The starting design is a 76-residue minibinder set against [ribosomal protein bS18]-alanine N-acetyltransferase from Actinomycetes.

Starting design: RSFRRYDPYGADEAMVLFFRFLFFLTQNYPEFSEKVIEGNPDREELFELLRAFAEESGLSEEEYESLRELVERYLR

Target: MIEFRELTVGDAAAAAAIEAVLFAGDNPWSEAAFRSEIAAPHTFYLGAFEAGQMLGYAGLAMLGPRDDPEFEIHTIGVDPEQQGRGLGRALMDQMMHTADLMDGPVYLEVRVDNEPAIALYKRFEFFTAGVRKNYYQASGMDAYTMTRPRKSERV

Predicted complex (target, then binder):
């Protein structure tokens, strides 16, 4: 049985361990960075767990002016051994549902060669809005900037 | 993964509570939250869930009142 729950700072080490595998060579976030992100008031971090083991995580930040909030996906990751189980989709679904409750757009950056993530984001109505060259300095990879329009602007 | 970090809500505690209340609805009351997105939630149920969130979160009276004002303004 897979449980989805909000992360606490005690979960930071597990998230950092998955992050280190997924983003090797692209300056993966440290445990300290995850502690800071999880504790921040304007972010919400969600995890997928099975028998007490973290399988994946995602973080959503609320940004922008008070009367027109925007959202940003700060990170989303699924343990490589747990991929193919729909976990990334389930994490995205909760975050996008919450953004829609506030009628807010969502932004993210993703490596141009990360085809599985790009496909996932397109299922959630993200479109490519631009390219940032050499965004990932360690690898030299470009990033797509992707935008999900607010709910009221989608038909 | 995003590298942008700007927090215009850093001093806006009511908006932070509102954001967290919406996640509370999404995680615990998915059918009700769908009615909120459609713009037609049962208002008695909405405020019952707001009180449940406030109790679970240990909100002060001032925090509850600020959050309630946002709920009334944005989840009509």

All structures and outcomes here are computed, and none comes from a binding measurement.

The binder's first helix lays F18, F19, L22 and F23 on a hydrophobic surface that includes target F44, L60, M62, F71, L101 and M102. Binder D12 and R20 form salt bridges with target R66 and E6, respectively. The second helix rests against target H97 and L101, while the N-terminal loop stretches away toward target E19 and W29. Each trial alters the best design so far, called the parent.

## Trial 1

If we introduce P8G+L22V+R73K, should we expect the binder to improve?

Prediction: No, expect a decline. In the binder's loop, glycine gives up the packing of P8 on target L63 and G64. V22 in helix 1 keeps target L101 and M102 and adds T98, and K73 in helix 4 pairs with target D67. A floppier loop may outweigh these gains, but the changes are not tested apart.

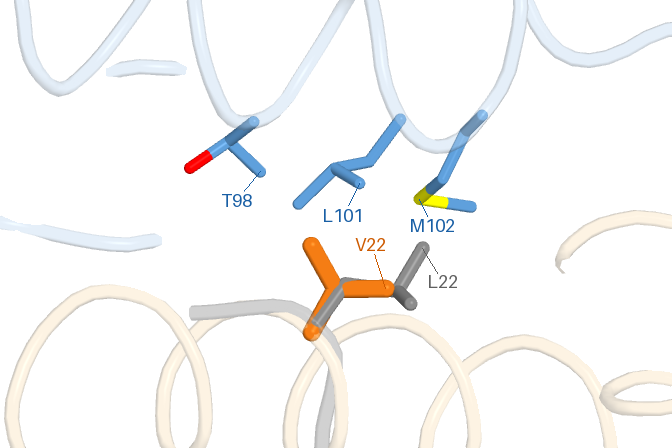
L22V beside target T98, L101 and M102, with the old side chain gray, the new one orange and target residues blue. Each close-up shows one of several predicted models, with close polar atoms joined by dashes; the text goes by what most predictions agree on, which may be fewer bonds.

## Trial 2

Is predicted binding lower or higher after R1H+F19Y+P30F?

Prediction: Lower. Binder H1 has a hydrogen bond to target E19 where arginine had a salt bridge. In helix 1, Y19 loses target H42, T43, F44 and L60 while gaining M102, perhaps because its hydroxyl suits this largely nonpolar patch poorly. F30 in helix 2 settles against target H97 without rescuing the combination.

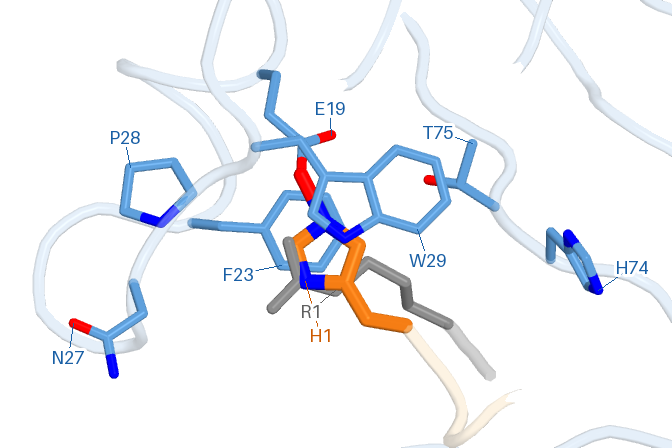
R1H among target E19, F23, W29 and their neighbours.

## Trial 3

Would the D7E variant outcompete the parent for the target?

Prediction: Plausibly not; they look evenly matched. The longer loop side chain loses its hydrogen bond and packing with target H42, and binder Y9 loses its hydrogen bonds to the target backbone. These contacts appear dispensable, and the parent stays.

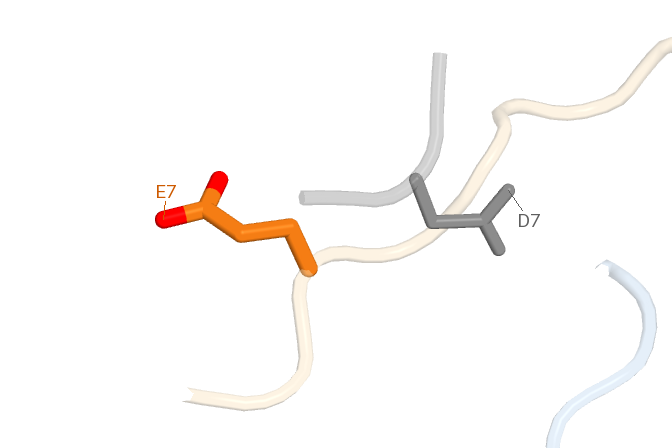
D7E, with the old binder laid onto the new pose and no target residue near enough to draw.

## Trial 4

After R1K+F19I+R20H, how well is this binder expected to bind?

Prediction: Probably far less well than before. Binder K1 holds no lasting contact, I19 retains only target M62 and F71, and H20 meets target E6 with a hydrogen bond in place of a salt bridge. Helix 1 loses a broad ring and a charge together, and either could contribute.

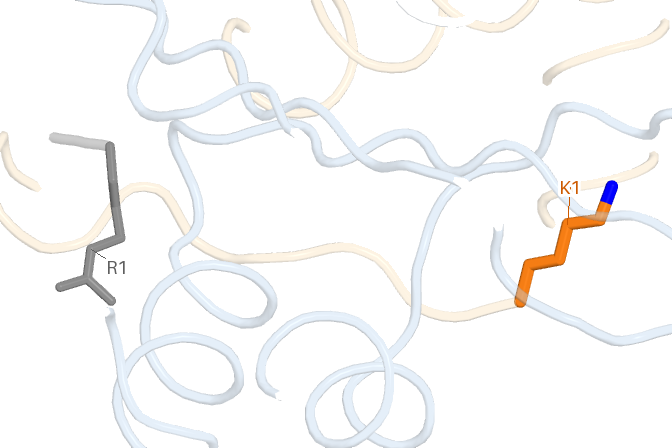
R1K, with the old binder overlaid on the new pose and no target residue in range.

## Trial 5

Should we expect D7P to improve the binder?

Prediction: No, expect no meaningful change. Proline cannot make the side-chain hydrogen bond from binder D7 to target H42, and the packing goes too. As with glutamate, the loss seems to cost little. The change is not kept.

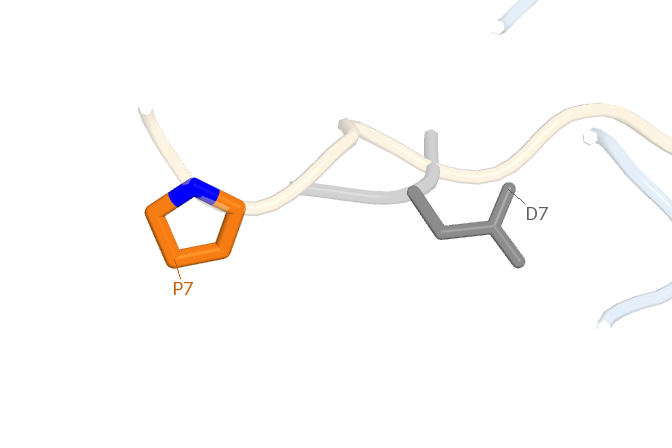
D7P, with the old binder superimposed on the new pose and no target residue close by.

## Trial 6

Does R5N+L70K make predicted binding lower or higher?

Prediction: Much lower. In the parent, loop residue R5 forms a salt bridge with target E37, and L70 in helix 4 only grazes target R66. The variant cannot be placed reliably, so its contacts are unknown. The lost charge pair or a disturbed binder fold could be responsible.

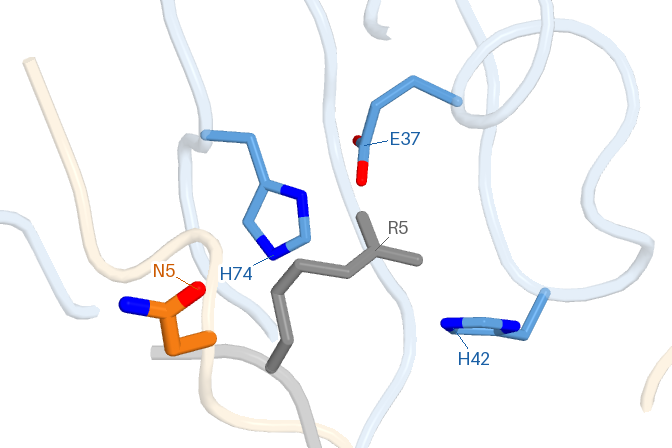
R5N with target E37, H42 and H74.

## Trial 7

Would the L75Q variant outcompete the parent?

Prediction: No, plausibly it would lose. Binder L75 in helix 4 only brushes target L101, and glutamine makes no stable contact. So small a difference hardly explains the decline; the leucine may help hold the binder's own helices together.

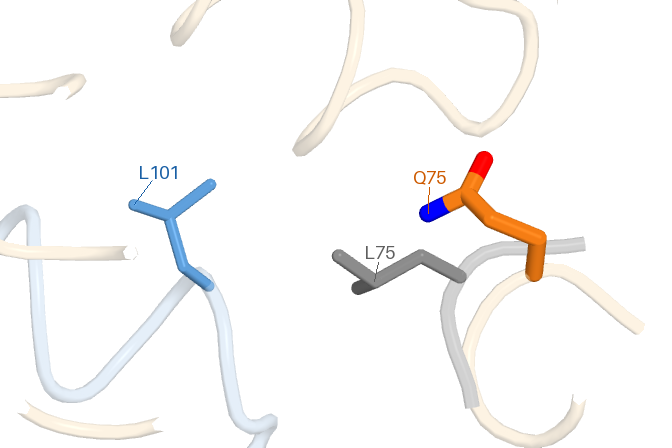
L75Q near target L101.

## Trial 8

After R4M, how well is the binder likely to bind?

Prediction: Probably about as well as before. Loop residue R4 sits near target R132, another positive charge. Methionine removes that pairing and lies against target E37, but brings no clear benefit and is not kept.

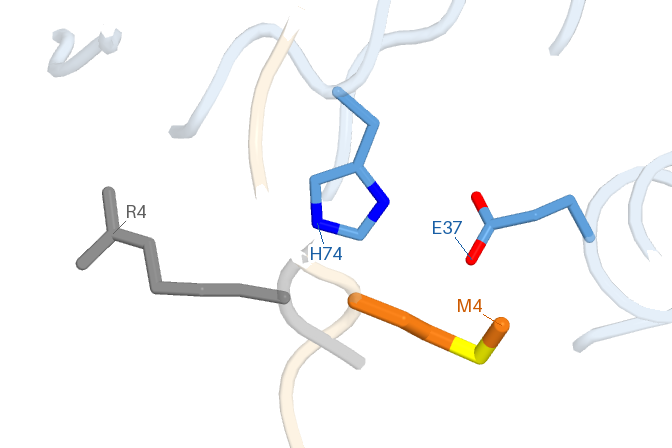
R4M with target E37 and H74, the old binder laid onto the new pose.

## Trial 9

If we introduce L22F, should we expect an improvement?

Prediction: No, expect a decline. The ring touches target L101 and M102 just as leucine does, but its helix 1 neighbours shift: binder F19 trades target T43 for M102, and binder F23 trades target L60 for L46. The extra bulk may seat the helix less snugly.

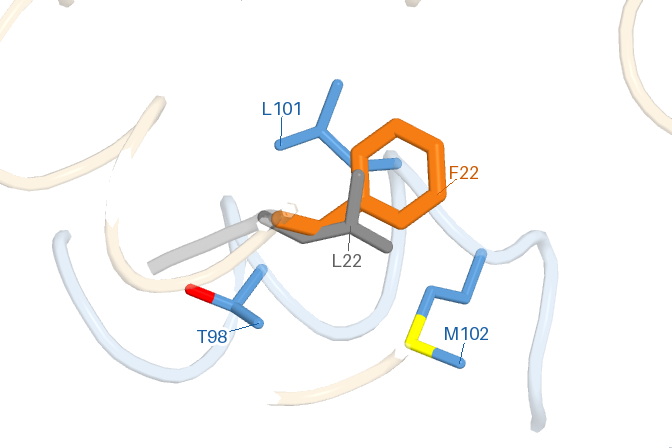
L22F against target T98, L101 and M102.

## Trial 10

Is modelled binding lower or higher after R4S?

Prediction: Neither; essentially the same. Serine removes the like charge near target R132 and finds no steady partner. Together with R4M, this suggests that the side chain at binder position 4 matters little. The parent stays.

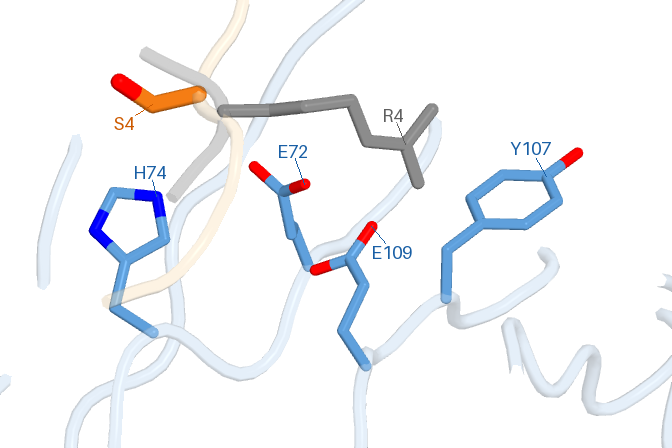
R4S with target E72, H74, Y107 and E109.

## Trial 11

Would the R20S variant beat the parent to the target?

Prediction: No, plausibly it would lose. Serine is short and uncharged, so the salt bridge from helix 1 to target E6 disappears with nothing in its place. Since the change comes alone, it points to binder R20 as a useful anchor.

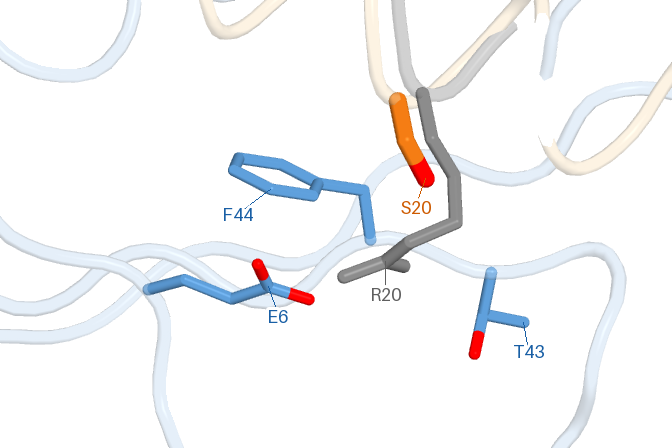
R20S with target E6, T43 and F44.

## Trial 12

After R20Y+F23N+Q27H, how well should we expect it to bind?

Prediction: Probably far less well than before. No dependable pose emerges. The changes remove the charge facing target E6, put a small polar group where binder F23 covered target F44, L60, M95 and T98, and replace binder Q27 beside target F44. Losing both the salt bridge and the ring is a likely cause.

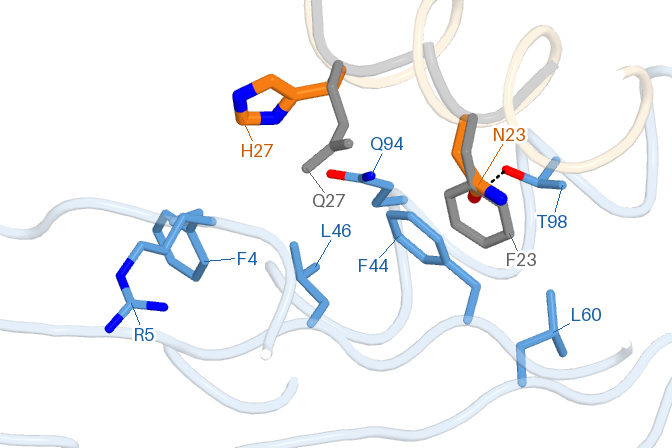
F23N and Q27H amid target residues including F4, F44, L46, L60 and T98.

## Trial 13

If we introduce Q27M, should we expect the binder to improve?

Prediction: Yes, improvement expected. Glutamine at this helix 1 position touches only target F44, whereas methionine also reaches target F4, R5 and L46. A flexible nonpolar chain seems to extend the hydrophobic interface across the target's strands. Q27M is carried forward in the new parent.

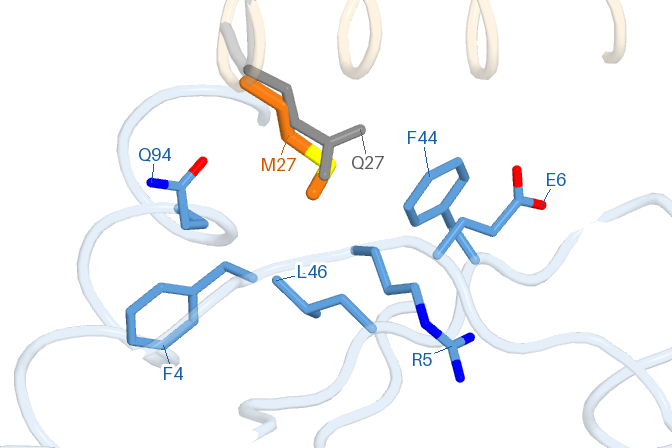
Q27M with target F4, R5, F44, L46 and nearby residues.

## Trial 14

Is predicted binding lower or higher after R20Q+I37V?

Prediction: Much lower. Binder Q20 loses the salt bridge to target E6 and merely skims target P41. In helix 2, the shorter V37 keeps target H97 and L101 but no longer reaches D100 or K151. The result agrees with R20S, though valine may add to the cost.

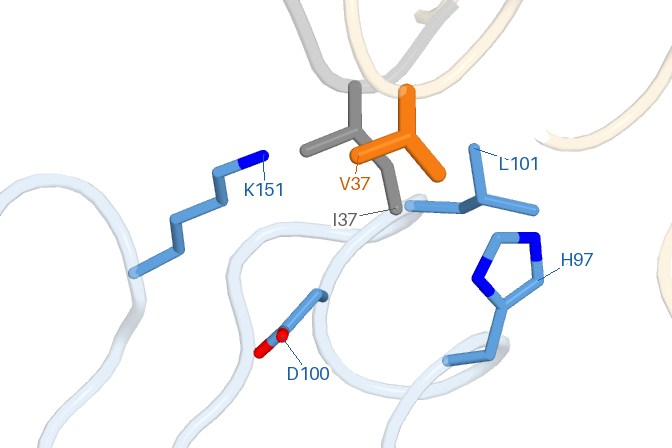
I37V with target H97, D100, L101 and K151.

## Trial 15

Would the A11D+V16Y variant outcompete the parent?

Prediction: Yes, plausibly it would. In helix 1, Y16 spans target P41 and H42, where valine reached only P41, and binder R20 gains a hydrogen bond to the backbone of target P41. Loop position 11 has no steady contact before or after. The larger ring is thus the likelier contributor, though it is not tested alone. Both changes join the parent.

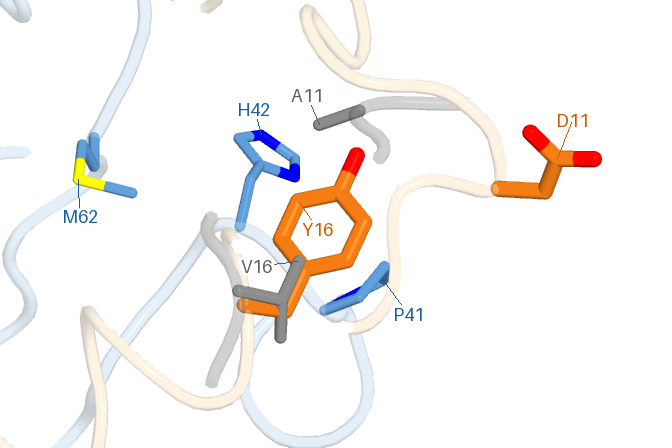
V16Y and A11D with target P41, H42 and M62.

## Trial 16

After R1F, how well is this binder predicted to bind?

Prediction: Probably about as well as before. The binder's first residue loses its salt bridge with target E19 and its packing on target F23 and W29. The tip of the loop apparently contributes little, which suggests that the declines in trials 2 and 4 arise from their other changes. R1F is not kept.

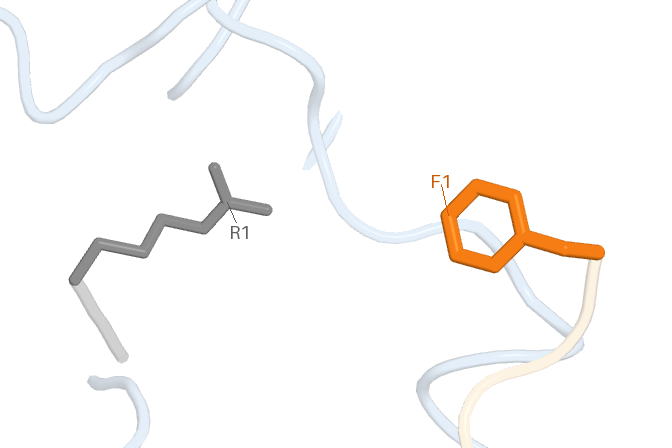
R1F, with the old binder overlaid on the new pose and no target residue near enough to show.

## Trial 17

Should we expect an improvement from M15H+R20N?

Prediction: No, expect a steep decline. In helix 1, H15 loses target M62 but stays on target R66 and hydrogen-bonds to its backbone. Binder N20 rests on target F44, giving up the salt bridge to target E6 and the backbone hydrogen bonds to P41 and T43. Once more, a decline accompanies the loss of R20.

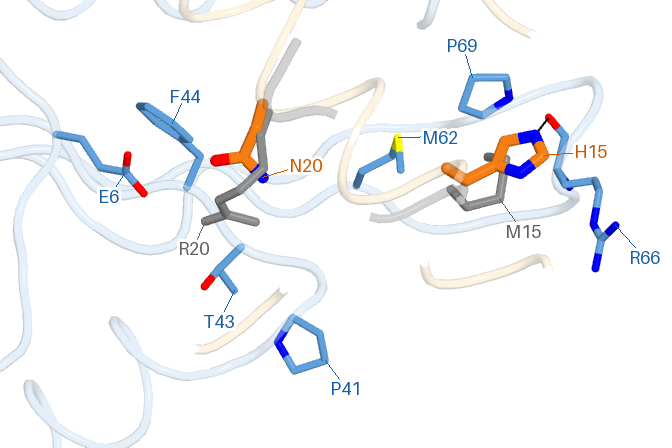
R20N and M15H with target residues including E6, F44, M62 and R66.

## Trial 18

Is computed binding lower or higher after M15H+T26V+I37L?

Prediction: Higher. Binder H15 keeps target M62 and R66 and adds M102. V26 gives up threonine's hydrogen bond to target T98 and lies against target Q94, H97 and T98. Binder L37 loses target H97 but holds D100, L101 and K151. Nonpolar packing may improve, though no single change can be credited. The presence of M15H here makes R20N the likelier cause of the previous decline. All three changes are kept.

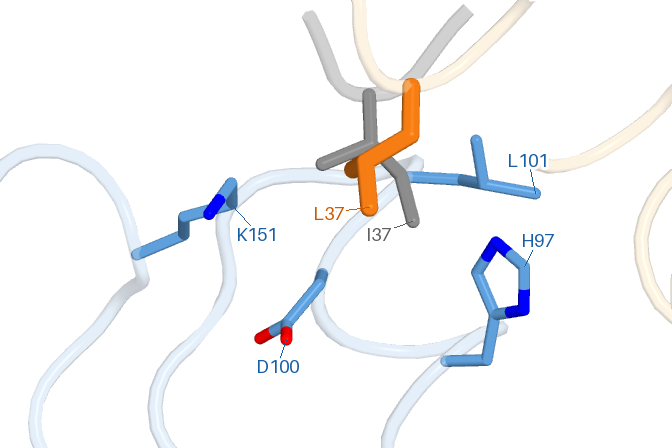
I37L with target H97, D100, L101 and K151.

## The final design and what the target wants

The best design is the one from trial 18, carrying A11D+M15H+Y16 in place of V16, together with T26V+Q27M+I37L. It is predicted to bind far better than the start, and its interface is modelled with confidence.

Final design: RSFRRYDPYGDDEAHYLFFRFLFFLVMNYPEFSEKVLEGNPDREELFELLRAFAEESGLSEEEYESLRELVERYLR

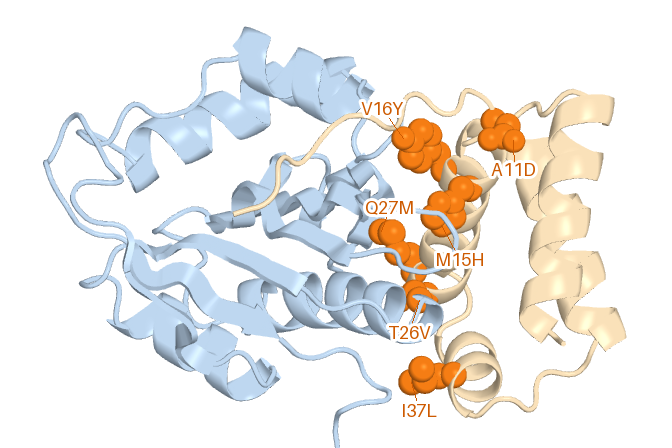
The final complex, with the target pale blue, the binder pale orange and side chains that differ from the start as orange spheres.

The predictions favor an interface carried by a hydrophobic face of helix 1. Binder F19 and F23 cover the patch around target F44 and L60, while F18 and L22 meet target M102. Methionine at binder position 27 extends this face toward target F4 and L46, and is the only gain shown by a lone change. Binder Y16, H15 and V26, with L37 in helix 2, are favored as parts of combinations.

Beside that face, the predictions favor arginine at binder position 20, paired with target E6. Every variant that replaces it fares worse. Loop positions 1, 4 and 7, by contrast, tolerate the single changes tried.

The predictions argue against removing R20, enlarging binder L22 to phenylalanine, or putting glutamine at L75, even though that leucine scarcely meets the target. With less certainty, since the evidence comes from combined changes, they also discourage smaller or more polar side chains at binder F19 and F23, a shorter one at position 37, and the pair R5N+L70K.